Mutations at the interface of an antibody Fv with Rv1813c

The starting design is an antibody Fv that settles into no reliable position on its target, the uncharacterized protein Rv1813c from Mycobacterium tuberculosis. All structures and changes in binding reported here are predicted, not measured.

Target sequence: HLANGSMSEVMMSEIAGLPIPPIIHYGAIAYAPSGASGKAWHQRTPARAEQVALEKCGDKTCKVVSRFTRCGAVAYNGSKYQGGTGLTRRAAEDDAVNRLEGGRIVNWACN

Starting design: VH: QVQLVQSGAEVKKPGSSVKVSCKASGYTFTDYAISWVRQAPGQGLEWMGRIYPYDGDTNYAQKFQGRVTITADKSTSTAYMELSSLRSEDTAVYYCARGLDEGNDPYYLAYWGQGTTVTVSS VL: QSVLTQPPSASGTPGQRVTISCSGSSSNIGDNYVNWYQQLPGTAPKLLIYDDNKRPRGVPDRFSGSKSGTSASLAISGLQSEDEADYYCAADGSDDNYWVFGGGIKLTVL

Folding the sequences together gives this model.
Amino acid sequence: HLANGSMSEVMMSEIAGLPIPPIIHYGAIAYAPSGASGKAWHQRTPARAEQVALEKCGDKTCKVVSRFTRCGAVAYNGSKYQGGTGLTRRAAEDDAVNRLEGGRIVNWACN
Amino acid sequence: QVQLVQSGAEVKKPGSSVKVSCKASGYTFTDYAISWVRQAPGQGLEWMGRIYPYDGDTNYAQKFQGRVTITADKSTSTAYMELSSLRSEDTAVYYCARGLDEGNDPYYLAYWGQGTTVTVSS
Amino acid sequence: QSVLTQPPSASGTPGQRVTISCSGSSSNIGDNYVNWYQQLPGTAPKLLIYDDNKRPRGVPDRFSGSKSGTSASLAISGLQSEDEADYYCAADGSDDNYWVFGGGIKLTVL
């Protein structure tokens, strides 16, 4: 358990009676003020997801703006990049726009 | 320009396996997922699974779980789909396809190979 | 069997506007985005519409997509004879199948 999840893979197995819990994947989206971006999905750890997103973003001012286990999105309003998350792409996009109180979606990724 | 060129037609007996290749060119192979979709004669499209060549991660449709293996060879920019324990209902055209966007799950199948006919008969 | 339902066929005459439907549920069409594919006889499918209503480069603007609730529609204005093809809707997010195609609809241009 390396992320902000509320349940471990072991706990899911015991509740569902499954012999092996589902593998959790991690994703991240990074932006720089310049508009440079990078994203990662289907990573085994949150740290790896952030690393890949920052490497693909390629600018030393890049920061991770969305971290997710299902879907993540980024909205932009002309001055600020705002991340969001959700169980579906649409939910993540809605979350990003709602937190920014407008703007448009500029990126998304799902595991 | 993006191209996906698939291996040629195959005739197989029931119980055997088939391995279809999909050679990619015109883009950075590791940046985009490759999906496999099949179409039986006179039938619709059926998604089988996909691979992200960057790290080799795969997902398979539940119907094919345990019979399909999708792999990628970064050095040759080639994806492979192997289907085992073939039955007559596996007779179909098998397509590889690449997503529209870099790094996303590849359900936006923007670029398609020409298809590979696999016939399973005794 | 498909969880996205399309009528088996549709028809129109050159110049006409035709609408092709795709019905699903909240867990696929409702909560996710719909893509559309065109398949001419004997050829691989071609991505026609993505994200409900966006066109890839090279797709004419007479093709348009829309969505309402759990139903999606593909509209073709100025129908041409080369539009005679099979059309498939697709959506992601299905619990049992990661990627789902509709059963397809054959469009005949009369």

Residues are numbered sequentially along each chain, not by an antibody numbering scheme. Each trial modifies the best design so far, called the baseline.

Trial 1 combines heavy-chain Gly103Ser with light-chain Asn32His and Trp99Gly; predicted affinity roughly matches the baseline. The mutations lie in CDR-H3, CDR-L1 and CDR-L3, respectively. Neither design has a dependable pose, so contacts cannot be compared, and the starting design is retained.

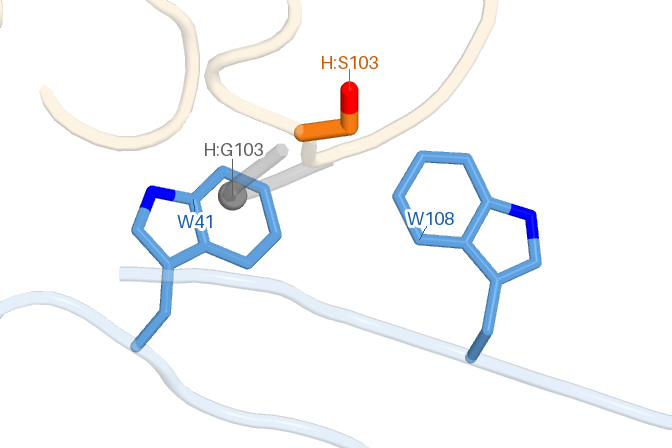
Heavy-chain Gly103Ser near target Trp41 and Trp108, with the old side chain in gray overlaid on the new pose, the new one in orange and target residues in blue. Each close-up shows one of several predicted models, with close polar atoms joined by dashes; some don't hold up in repeat predictions, and the text doesn't count them.

Trial 2 joins heavy-chain Gly103Ser and Tyr107Ser to light-chain Asn97Thr, and the effect on predicted binding is favorable. The Fv now takes a defined position. In CDR-H3, heavy-chain Ser103 grazes target Trp41 and Trp108, and heavy-chain Ser107 grazes the latter, while light-chain Thr97 makes no lasting contact. These faint contacts do not reveal which mutation helps. All three enter the baseline.

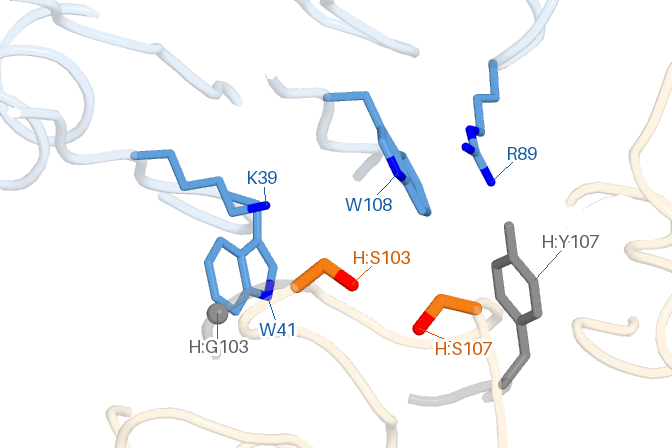
Heavy-chain Gly103Ser and Tyr107Ser with target Lys39, Trp41, Arg89 and Trp108.

Trial 3 is the reversion heavy-chain Ser103Gly, which is predicted to make the Fv hold the target less tightly. Glycine still brushes both target tryptophans, but the pose shifts. Despite new contacts elsewhere, heavy-chain Tyr52 leaves target Trp41 and heavy-chain Asp57 leaves target His42. Serine may help by restraining a loop that glycine makes too flexible, and it is kept.

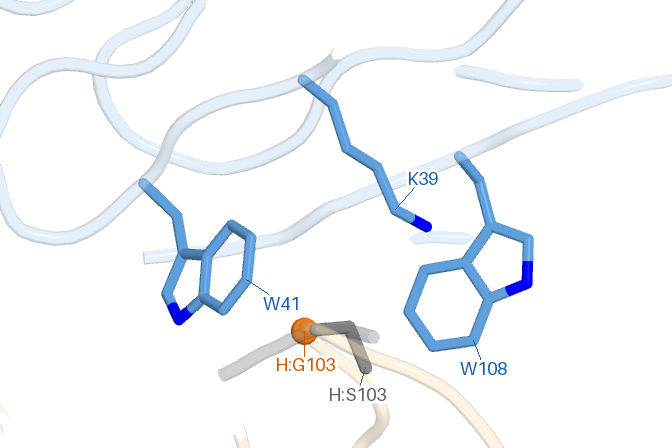
Heavy-chain Ser103Gly with target Lys39, Trp41 and Trp108.

Trial 4 introduces heavy-chain Glu102Asn with light-chain Asn32His and Trp99Gly; computed affinity stays near the baseline. In CDR-H3, heavy-chain Glu102 rests on target Trp41 and hydrogen-bonds through its backbone to target Lys39. Asparagine instead lies against target Lys39, Trp108 and Ala109 and hydrogen-bonds to the target backbone at Trp108 and Cys110. As the Fv moves, however, heavy-chain Tyr108 loses its hydrogen bond to target Arg89, and light-chain Tyr33 no longer rests on target Glu93. Gains and losses may cancel, and the baseline stands.

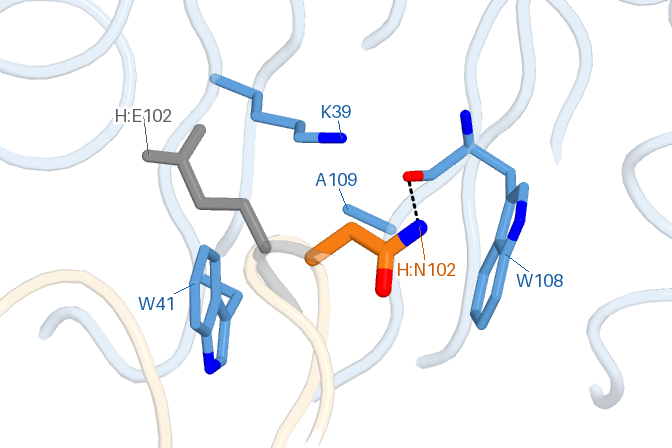
Heavy-chain Glu102Asn with target Lys39, Trp41, Trp108 and Ala109.

Trial 5 makes heavy-chain Tyr52Asp, Asn104Pro and Tyr108Gln, and the effect on modelled binding is strongly detrimental. In the baseline, heavy-chain Tyr52 in CDR-H2 and Asn104 in CDR-H3 both lean on target Trp41 and His42, while heavy-chain Tyr108 engages target Arg89 and Trp108. The variant cannot be placed reliably and is discarded. Either the lost aromatic rings or the backbone constraint of proline could be responsible.

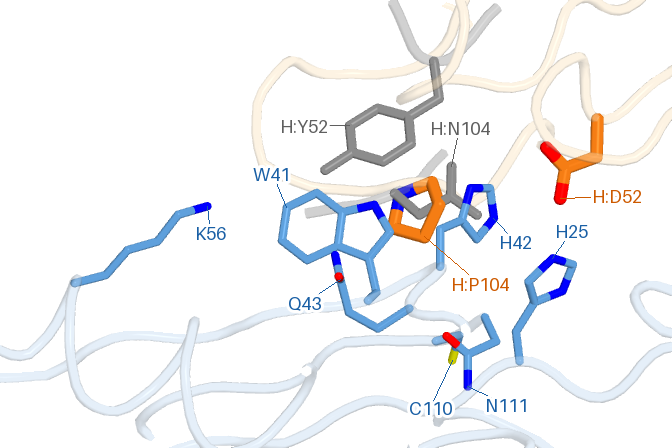
Heavy-chain Asn104Pro and Tyr52Asp with target residues including Trp41, His42 and Gln43.

Trial 6 combines heavy-chain Glu102Asn, Asp105Gly and Tyr108Met with light-chain Thr97Asn, and the Fv is expected to stick about as well as before. In a shifted pose, heavy-chain Asn102 keeps only the contact with target Trp41. Heavy-chain Met108 still covers target Trp108 but lacks the tyrosine's hydrogen bond, and heavy-chain position 105 stays disengaged. A new hydrogen bond from light-chain Asn97 to the backbone of target Asn111 may compensate. None of the mutations is adopted.

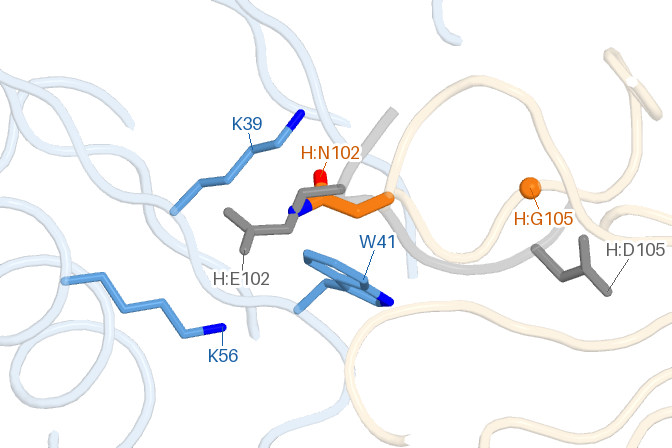
Heavy-chain Glu102Asn and Asp105Gly with target Lys39, Trp41 and Lys56.

Trial 7 carries heavy-chain Tyr32Ser, Leu100Lys and Glu102Asn with light-chain Asn32His; predicted affinity rises far above the baseline. Heavy-chain Asn102 again bonds to the target backbone at Trp108 and Cys110. Heavy-chain Lys100 in CDR-H3 reaches target Trp108, where leucine had no stable contact, although it brings a positive charge near target Arg89. Heavy-chain position 32 in CDR-H1 remains disengaged, and light-chain position 32 still only skims target Thr88 and Arg90.

The pose also shifts, adding hydrogen bonds from heavy-chain Tyr54 to target Gln43 and from the heavy-chain Asp101 backbone to target Trp41. Heavy-chain Asp31 loses a salt bridge to target Lys56, and heavy-chain Tyr108 its bond to target Arg89. A closer grip on the target's strands plausibly outweighs these losses, though no single mutation can be credited here. All four are carried forward.

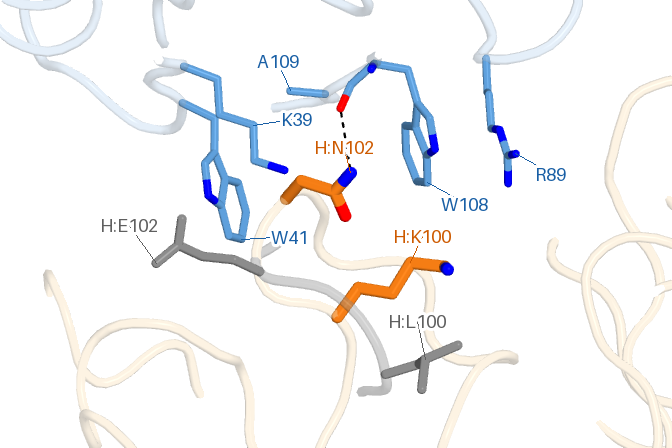
Heavy-chain Glu102Asn and Leu100Lys with target Lys39, Trp41, Arg89, Trp108 and Ala109.

Trial 8 pairs heavy-chain Tyr52Leu and Ser103Arg with light-chain Asp95Thr and Asp96His, and the computed effect on binding is highly unfavorable. Heavy-chain Leu52 retains target His42 but loses Trp41. Heavy-chain Ser103, which now nestles against target Trp108 and Cys110, becomes an arginine close to the like charges of target Lys39 and Arg89. Both light-chain residues, previously disengaged, gain hydrogen bonds to the target backbone. Repulsion and lost aromatic packing may outweigh those gains, and the set is dropped.

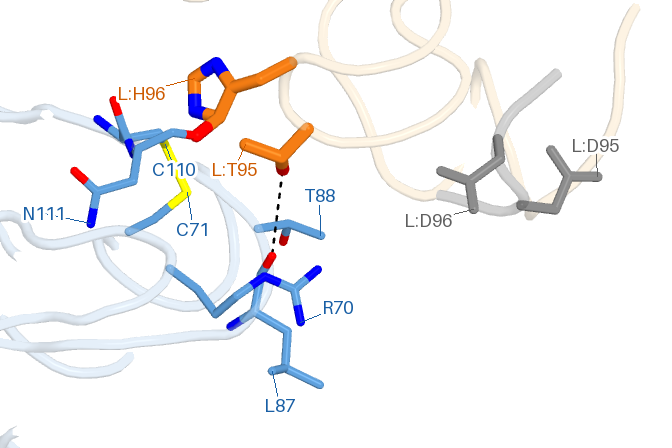
Light-chain Asp96His and Asp95Thr with target residues including Cys71, Leu87, Cys110 and Asn111.

Trial 9 is heavy-chain Ser103Leu alone, which is predicted to make the Fv stick much less tightly. Leucine loses serine's contact with target Cys110 and only skims target Lys39, Trp41 and Trp108. The Fv moves, undoing the packing of heavy-chain Tyr52 on target Trp41 and of heavy-chain Tyr54 on target Gln43. The site probably has little room for a large side chain, and serine stays.

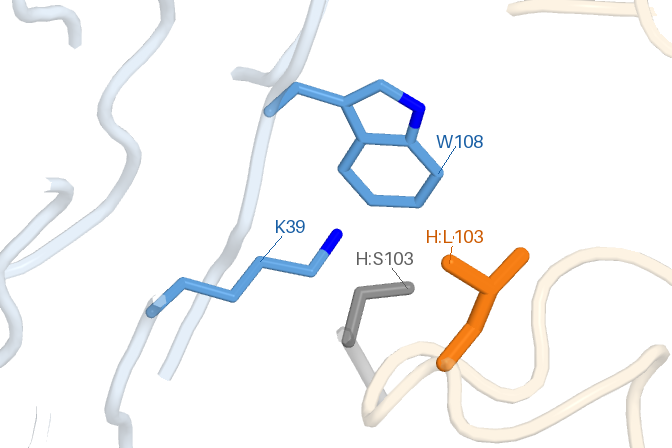
Heavy-chain Ser103Leu with target Lys39 and Trp108.

Trial 10 is the reversion heavy-chain Asn102Glu; modelled affinity falls far below the baseline. Without the asparagine and its bonds to the target backbone, no dependable pose remains. Glutamate is longer and its charged side chain cannot donate a hydrogen bond, which may explain the loss. Asparagine is retained, though its value appears to depend on context, since an earlier baseline held a pose with glutamate.

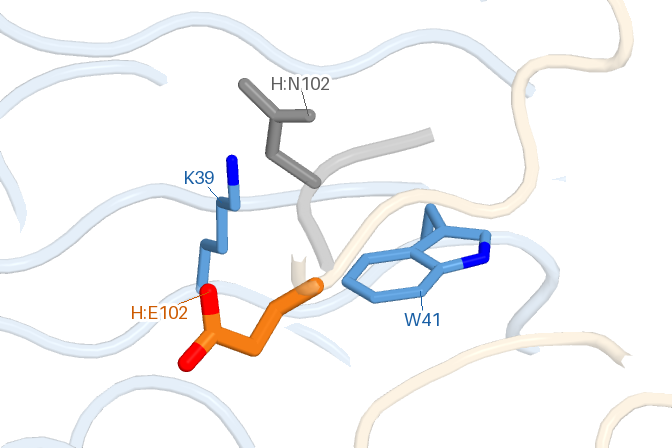
Heavy-chain Asn102Glu with target Lys39 and Trp41.

Trial 11 makes heavy-chain Tyr52Trp, and the effect on predicted binding is severely detrimental. Tyrosine fits against target Trp41 and His42, whereas the tryptophan variant finds no settled position. Aromatic character alone seems insufficient, perhaps because the larger ring does not fit. Tyrosine remains.

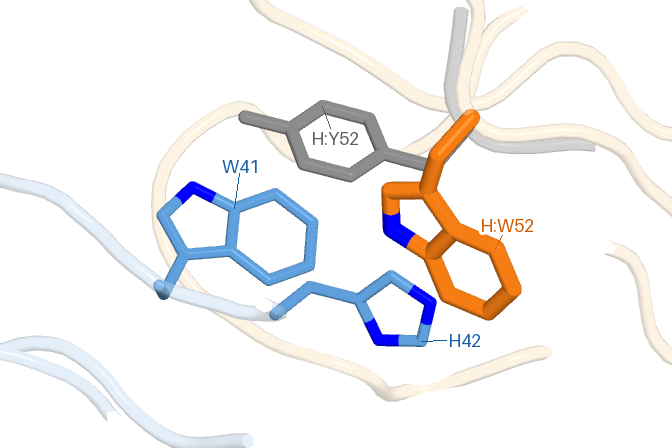
Heavy-chain Tyr52Trp with target Trp41 and His42.

Trial 12 is heavy-chain Lys100Phe, which is expected to make the Fv stick more tightly. Phenylalanine preserves the contact with target Trp108 and removes the positive charge beside target Arg89. Relief of that repulsion, along with a ring suited to packing against tryptophan, probably accounts for the gain. The mutation joins the baseline.

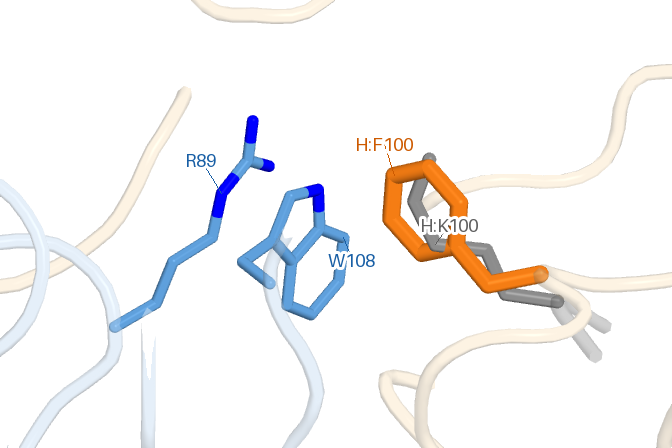
Heavy-chain Lys100Phe with target Arg89 and Trp108.

Trial 13 introduces heavy-chain Asn102Asp; computed affinity drops sharply relative to the baseline. Aspartate loses the bonds to the target backbone and merely brushes target Lys39 and Asn107. CDR-H2 also changes partners as the pose shifts. Because aspartate is nearly the size of asparagine, the missing amide donor or the added charge is the likely cause. Asparagine is kept.

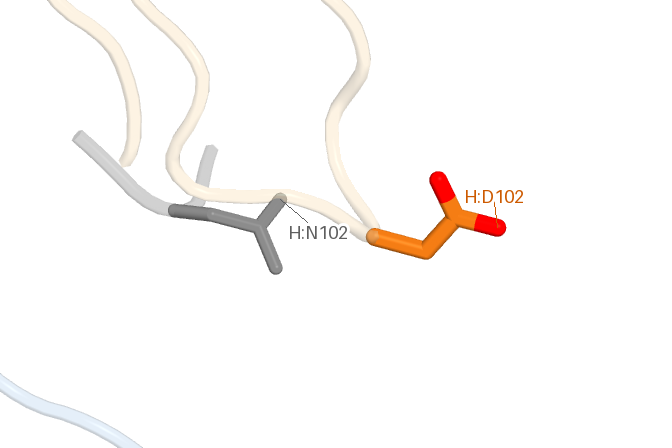
Close-up of heavy-chain Asn102Asp, with the old binder overlaid on the new pose.

Trial 14 combines heavy-chain Tyr52Val and Asp57Thr with light-chain Asp31Trp, and the predicted effect on binding is strongly unfavorable. In the baseline, both heavy-chain residues rest on target His42, the tyrosine also meets target Trp41, and light-chain Asp31 grazes target Thr88 and Arg90. The variant has no reliable pose and is rejected. Loss of the tyrosine is a plausible cause, but it is not isolated.

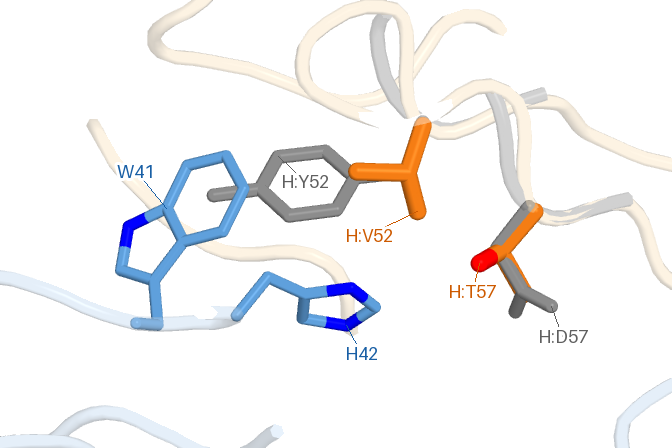
Heavy-chain Tyr52Val and Asp57Thr with target Trp41 and His42.

The best design is that of trial 12, which has a confidently modelled interface and far better predicted binding than the start. It carries heavy-chain Tyr32Ser, Leu100Phe, Glu102Asn, Gly103Ser and Tyr107Ser, with light-chain Asn32His and Asn97Thr.

Final design: VH: QVQLVQSGAEVKKPGSSVKVSCKASGYTFTDSAISWVRQAPGQGLEWMGRIYPYDGDTNYAQKFQGRVTITADKSTSTAYMELSSLRSEDTAVYYCARGFDNSNDPSYLAYWGQGTTVTVSS VL: QSVLTQPPSASGTPGQRVTISCSGSSSNIGDHYVNWYQQLPGTAPKLLIYDDNKRPRGVPDRFSGSKSGTSASLAISGLQSEDEADYYCAADGSDDTYWVFGGGIKLTVL

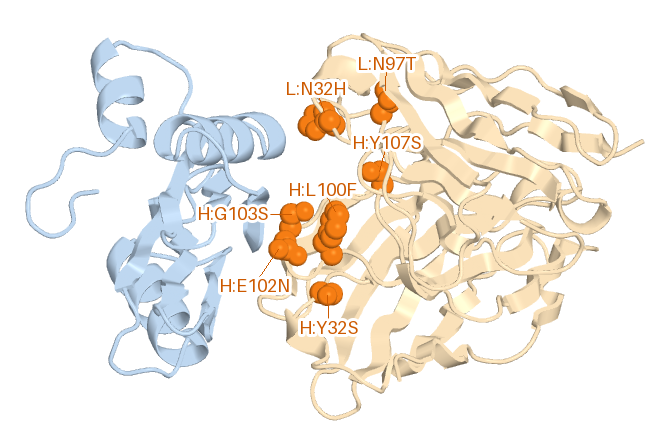
The final complex, with the target in pale blue, the Fv in pale orange and side chains that differ from the start as orange spheres.

The predictions favor a CDR-H3 fitted to the target's strands around Trp108. On the heavy chain, this means an uncharged aromatic ring at position 100, an asparagine at 102 to hydrogen-bond with the target backbone, and a small serine at 103. Heavy-chain Asp101 adds a salt bridge to target Lys39. In CDR-H2, heavy-chain Tyr52 is preferred against target Trp41 and His42, with heavy-chain Tyr54, Asp55 and Asp57 engaging the target loop at His42 and Gln43. Light-chain Tyr33, Asp51 and Asp52 meet the target helix at Arg89 and Arg90, the aspartates through salt bridges, although no trial tests them.

The predictions disfavor an acidic residue at heavy-chain position 102, glycine or a bulky side chain at 103, replacement of the tyrosine at 52, and added positive charge near target Lys39 and Arg89.